Nanobody substitutions against a CHCHD7 surface

A binder for the helical surface of coiled-coil-helix-coiled-coil-helix domain-containing protein 7 (CHCHD7, from Neoptera) faces mixed chemistry. Hydrophobic side chains lie among amides and charges, so covering the former risks taking water from polar groups that then need new partners.

Target sequence: MPKVHLPADNPCALEHESSLKCLSRNHYDKDKCALFFANYTNCQKFWTSVRHERKRNGISPELPPAAERDKIKAEHIKTKPE

Starting nanobody: QVQLQESGGGLVQAGGSLRLSCTTSGFTSGISINSWFRQAPGEEREFVGAITSSTSVTDYADSVKGRFTISRDNAKNTFYLQMNSLKTEDTAVYYCAKFFFGGDIRSPSSIQYWGQGTQVTVSS

All structures and binding effects here are predicted, with none measured at the bench. Numbering runs sequentially along each chain and follows no antibody scheme. Each variant is made from and compared with the running best, initially the starting nanobody, and its substitutions carry forward only if computed binding goes up.

Variant 1, G26Y/S54Y, changes a CDR1 glycine and a CDR2 serine, neither in steady contact with the target. Computed binding stays about level. Neither tyrosine finds a lasting partner, which probably explains why the added rings achieve little, although the binder's Gly103 backbone gains a hydrogen bond to target Asn39.

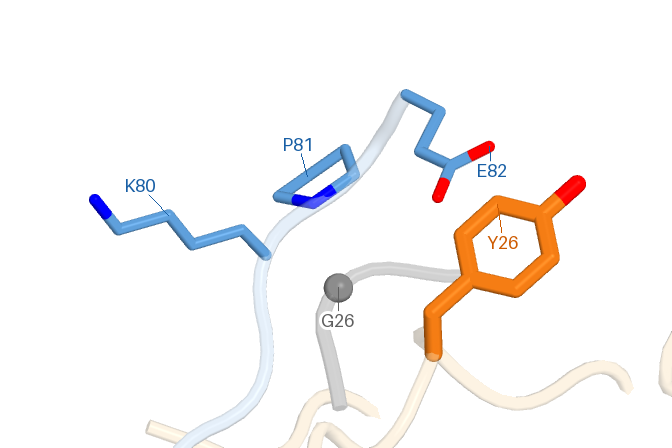
G26Y near target Lys80, Pro81 and Glu82, with the old side chain gray, the new one orange and target residues blue. Here and below, any dashes link polar atoms that lie close in one sampled model; the description keeps to bonds found in a majority of the models.

Variant 2 is F101N/Y113R, both in CDR3. Phe101 lies against target Asn42, Cys43, Phe46 and Lys73, its backbone hydrogen-bonded to that lysine, while Tyr113 touches target Ile77. Computed binding goes down. The nanobody cannot be placed reliably, so its new contacts are unknown, but losing aromatic cover over this largely nonpolar patch is a plausible cause.

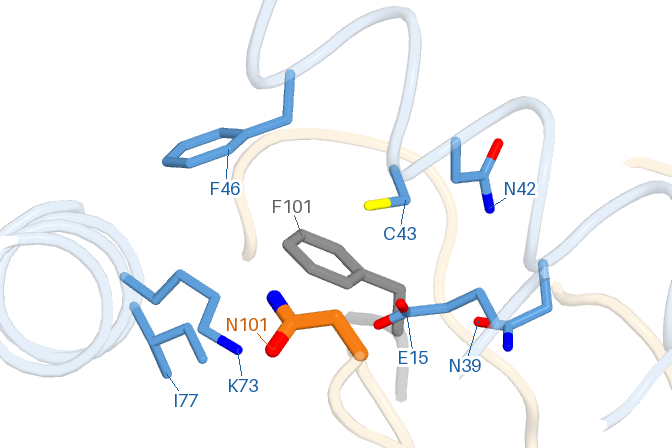
F101N with target Asn42, Cys43, Phe46 and Lys73.

In variant 3, I33H/F100E, CDR1 Ile33 starts against target Leu35 and Asn39, and CDR3 Phe100 against target Ile77. There is little change in computed binding. His33 keeps only Leu35. Glu100 forms a salt bridge with target Lys80, a hydrogen bond to His76 and a backbone hydrogen bond to Asn42, so polar interactions may make up for lost hydrophobic contact.

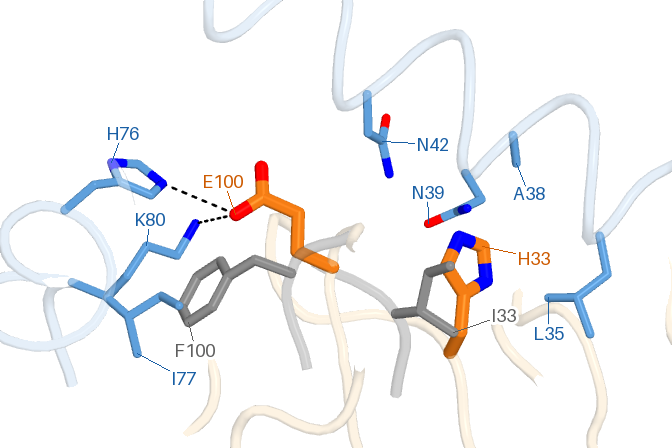
I33H/F100E with target Leu35, Asn39, Asn42, His76, Ile77 and Lys80.

Variant 4, F101M/Y113F, replaces the binder rings that meet the target's Phe46 patch and Ile77, respectively. Computed binding holds roughly steady. Met101 touches target Cys43, Phe46 and Lys73 without the backbone hydrogen bond, and Phe113 retains Ile77. Both replacements are hydrophobic, which may preserve enough of the original fit.

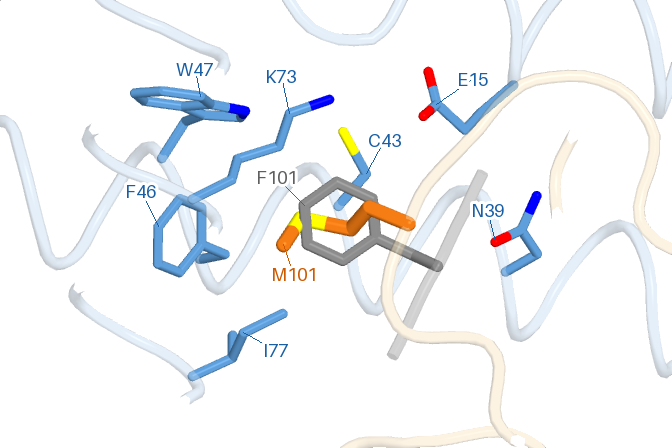
F101M with target Cys43, Phe46, Trp47 and Lys73.

Variant 5, T52L/F101M, pairs the same replacement of Phe101 with one at CDR2 Thr52, which only grazes target Leu35 and Ala38. The pair leaves computed binding about where it was. Leu52 rests against both residues, and Met101 meets target Asn42, Cys43, Phe46 and Lys73. Both substitutions could be neutral, or a gain at one could hide a cost at the other.

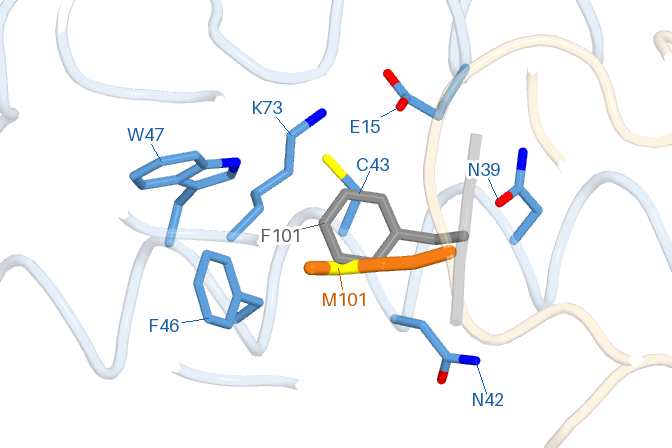
F101M with target Asn42, Cys43, Phe46 and Lys73.

Variant 6, F100K/F101T, changes the adjacent CDR3 phenylalanines, which cover target Ile77 and the Phe46 patch. Computed binding goes down sharply, and no dependable bound arrangement emerges. A charged lysine and a short, polar threonine probably cannot replace the hydrophobic surface of both rings, though the blame cannot be divided between them.

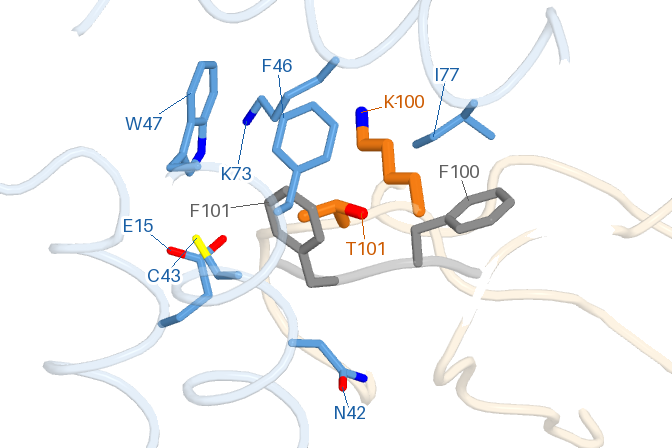
F100K/F101T with target Cys43, Phe46, Lys73 and Ile77.

Variant 7 is G30N/D59S. Gly30 in CDR1 has no regular partner, and Asp59 in CDR2 sits against target Leu35. Computed binding goes up, making this the running best. Asn30 also lacks a partner, and Ser59 keeps Leu35. Binder Gly26 and Thr28 gain backbone-to-backbone hydrogen bonds with target Thr79 and Ile77, and binder Val2 meets target Lys78. Removing a charge beside leucine may help, as may restricting CDR1 flexibility.

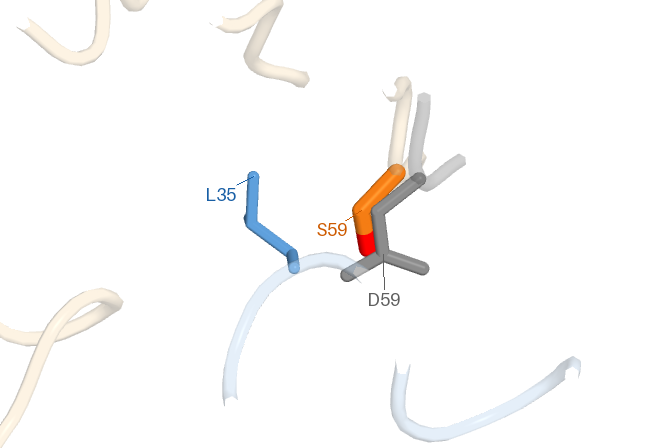
D59S beside target Leu35.

Variant 8, T52L/S59D, alters Thr52, at the edge of target Leu35 and Ala38, and Ser59, which touches Leu35. Computed binding is essentially unchanged. Leu52 makes fuller contact with both and Asp59 stays on Leu35, but the new CDR1 backbone bonds disappear. Better packing by leucine may offset a cost of restoring aspartate.

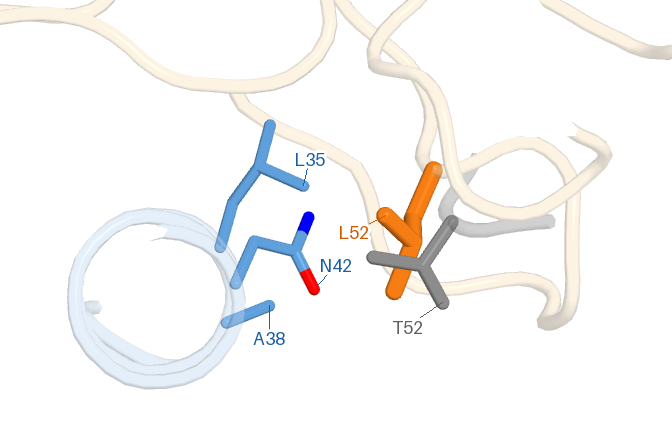
T52L with target Leu35, Ala38 and Asn42.

In variant 9, F100V/G102H, Phe100 begins on target Ile77, and the backbone of CDR3 Gly102 bonds to target Glu15 and Asn39. Computed binding hardly moves. Val100 keeps Ile77 and adds a backbone hydrogen bond to target Asn42, while His102 retains the bond to Asn39 alone. Backbone bonds need no particular side chain, which may explain the tolerance.

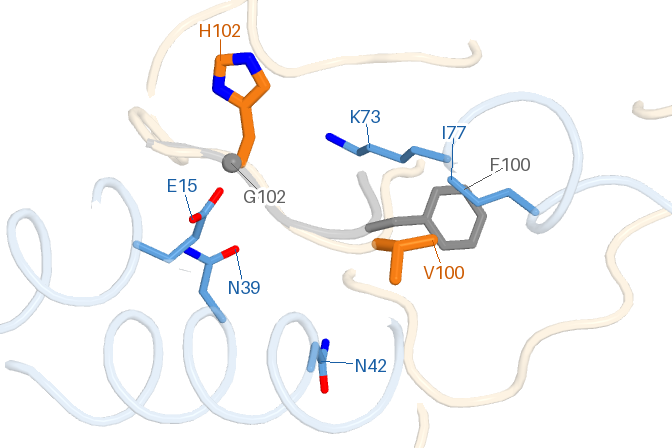
F100V/G102H with target Glu15, Asn39, Asn42 and Ile77.

Variant 10 is A50W/F101Y. CDR2 Ala50 touches target Leu35, and Phe101 in the running best reaches target Glu15 and Trp47 as well as its earlier partners. Computed binding falls. Trp50 stays on Leu35 and Tyr101 hydrogen-bonds to Trp47, yet CDR1 loses its backbone pairing with target Ile77 and Thr79. The bulky tryptophan may shift the binder, or burying the tyrosine hydroxyl may cost more than its bond returns.

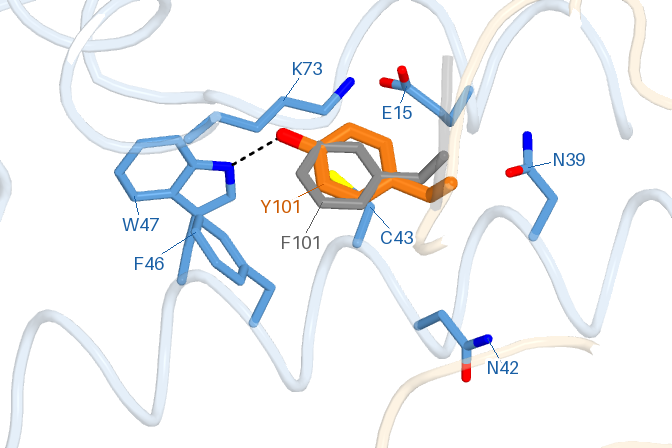
F101Y with target Glu15, Phe46, Trp47 and Lys73.

Variant 11, I31V/G103S, shortens CDR1 Ile31, which contacts target Asn42 and Phe46, and enlarges CDR3 Gly103, whose backbone bonds to target Ser18. No clear shift in computed binding follows. Val31 keeps only Asn42, while Ser103 preserves the bond and reaches target Leu14. Binder Phe101 and Gly102 lose target Glu15, so small gains and losses may cancel.

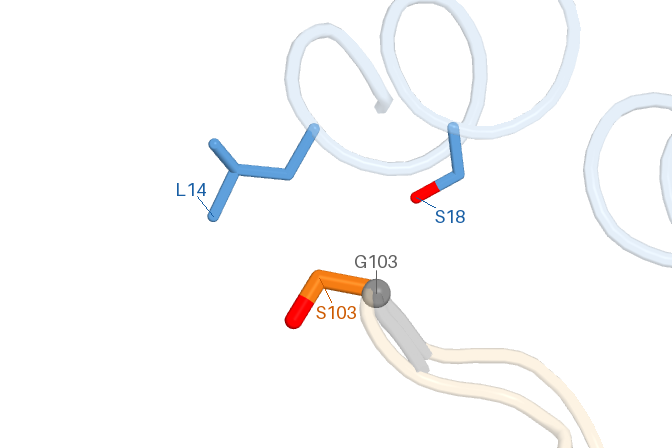
G103S with target Leu14 and Ser18.

Variant 12, T52S/V57A, trims CDR2 where Thr52 skims target Leu35 and Ala38 and Val57 meets target Ala34. Computed binding remains comparable. Ser52 makes only light contact, Ala57 still reaches Ala34, and binder Ser54 gains a hydrogen bond to target Asn42. The removed methyl groups seem to contribute little.

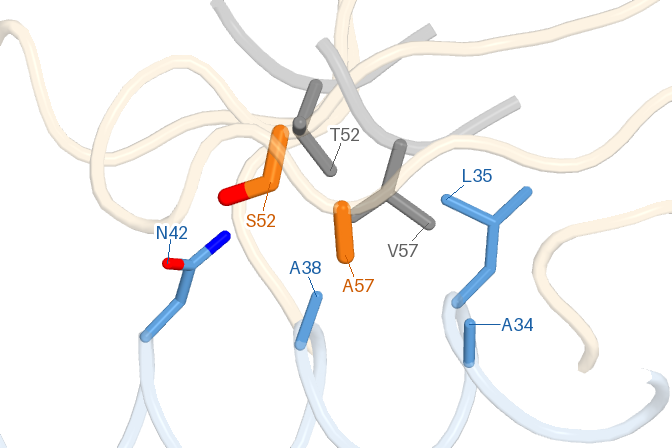
T52S/V57A with target Ala34, Leu35, Ala38 and Asn42.

Variant 13 is S59T/Y113N. Ser59 adjoins target Leu35, and Tyr113 now leans on target Lys78. Here computed binding goes down. Thr59 keeps its contact, but Asn113 has no stable partner and binder Thr28 loses target Ile77 and Lys78. The likelier cause is that a short amide cannot span the gap the ring fills, although the threonine may contribute.

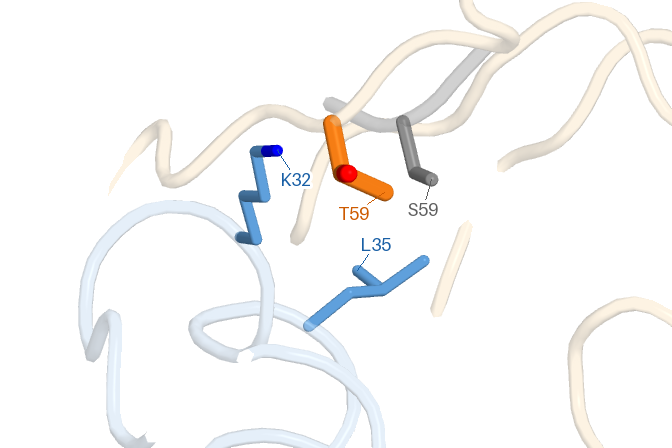
S59T with target Lys32 and Leu35.

Variant 14, T52L/Q112D, changes Thr52, still loosely touching target Leu35 and Ala38, and CDR3 Gln112, which has no consistent contact. Computed binding rises, and this becomes the running best. Leu52 settles against both residues, while Asp112 brushes target Lys73 and Ile77. Binder Phe100 gains target Asn42 and Phe46, as binder Val2 and Gly26 lose their contacts. Leucine plausibly fills a hydrophobic gap and aspartate may be drawn to Lys73. Since T52L brings no net gain in its other pairings, it cannot take sole credit.

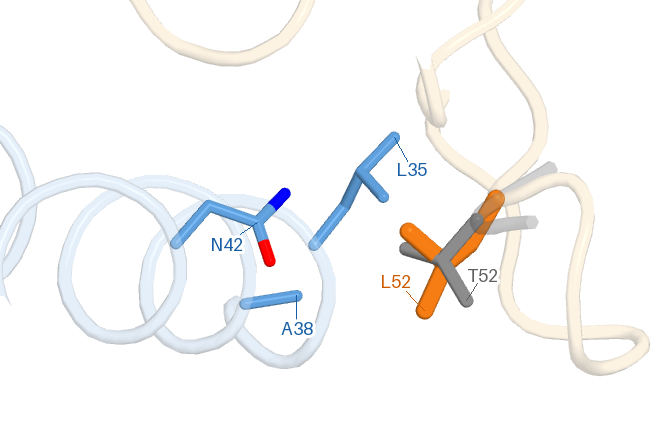
T52L with target Leu35, Ala38 and Asn42.

Variant 15, G26W/G102S, replaces Gly26, now without a steady partner, and Gly102, whose backbone bonds to target Asn39. The result is a drop in computed binding. Trp26 only skims target Glu82 and Ser102 keeps the bond, but binder Leu52 loses target Leu35, and binder Phe100 loses its packing against target Asn42 and Phe46. The loops may shift, but the cause is unclear, since earlier variants tolerate tyrosine at 26 and histidine at 102.

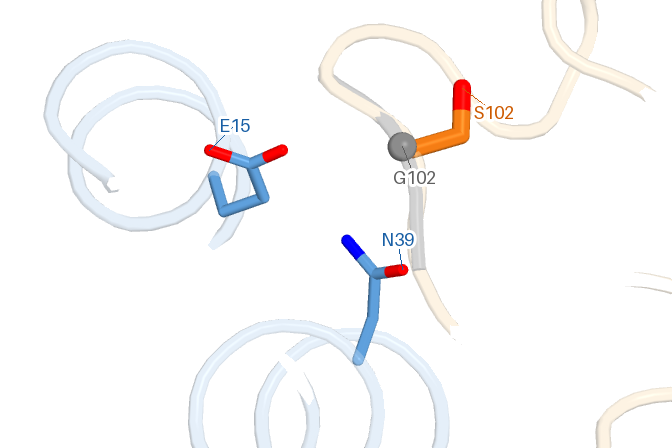
G102S with target Glu15 and Asn39.

Variant 16 is S29E/F101M. CDR1 Ser29 touches target Pro81, and Phe101 sits among target Glu15, Asn39, Asn42, Cys43, Phe46, Trp47 and Lys73. Computed binding goes down steeply. Glu29 lies against target His76 and Ile77, Met101 keeps only Cys43, Phe46 and Lys73, and binder Phe100 loses Asn42 and Phe46. Methionine is tolerated in variants 4 and 5, so the glutamate may be responsible, or this running best may depend more on the ring.

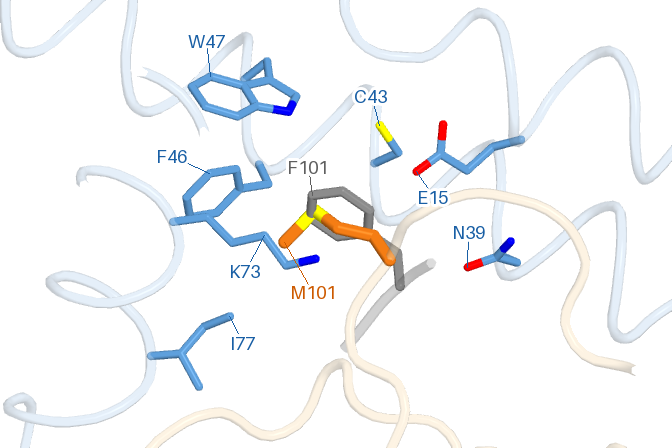
F101M with target Glu15, Cys43, Phe46, Trp47 and Lys73.

In variant 17, A50F/Y113L, Ala50 starts in slight contact with target Leu35, and Tyr113 rests on target Ile77. A large fall in computed binding results. Phe50 and Leu113 meet the same partners, but binder Val57 loses Leu35, and binder Phe100 moves its ring from target Asn42 and Phe46 to Ile77. As in variant 10, bulk at position 50 may displace the binder, though neither variant isolates that effect.

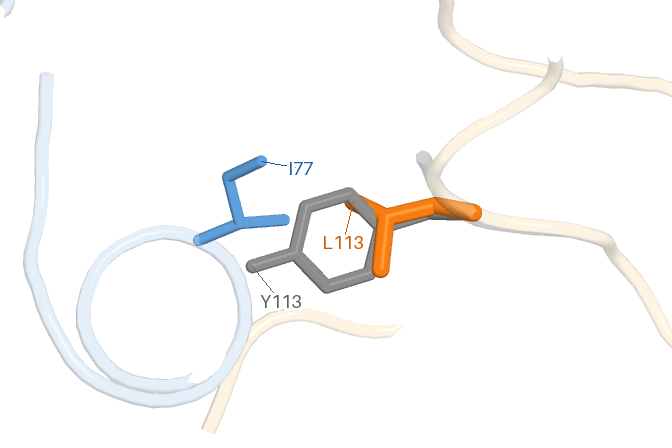
Y113L beside target Ile77, with the old binder overlaid on the new pose.

The overall best is variant 14, which carries G30N/T52L/D59S/Q112D. Its computed binding is far above that of the start, and its interface is predicted with moderate confidence.

Final nanobody: QVQLQESGGGLVQAGGSLRLSCTTSGFTSNISINSWFRQAPGEEREFVGAILSSTSVTSYADSVKGRFTISRDNAKNTFYLQMNSLKTEDTAVYYCAKFFFGGDIRSPSSIDYWGQGTQVTVSS

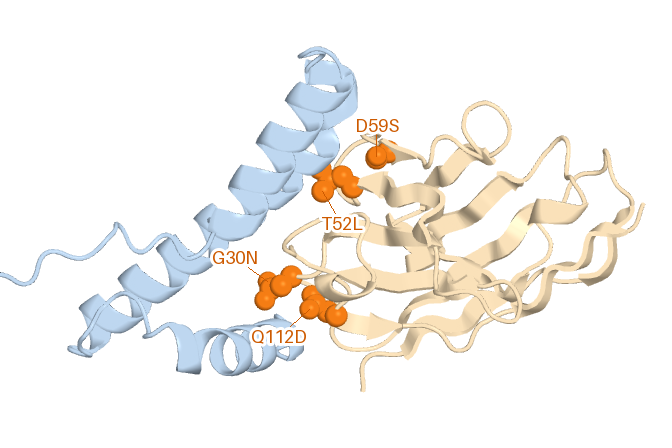
The whole final complex, with the target pale blue, the binder pale orange and side chains that differ from the start as orange spheres.

The predictions favor a large hydrophobic side chain at binder position 101, preferably phenylalanine, facing target Cys43, Phe46, Trp47 and Lys73. Position 100 is more permissive, accepting valine or glutamate in the pairings tried. The binder backbone at 100, 101 and 102 supplies hydrogen bonds to target Asn42, Lys73 and Asn39. An aromatic residue at binder position 113 appears to suit target Ile77 and Lys78.

Around target Leu35, the favored surface is mostly aliphatic, made of binder Ile33, Leu52, Val57 and Ile105, with small Ala50 and uncharged Ser59 alongside. Binder Asn30 and Asp112 belong to favored pairs, though their separate value is unresolved. Since every variant changes two positions, the cautions are inferences: computed binding goes down in the variants with a short polar residue at 101, a bulky ring at 50 or a nonaromatic residue at 113.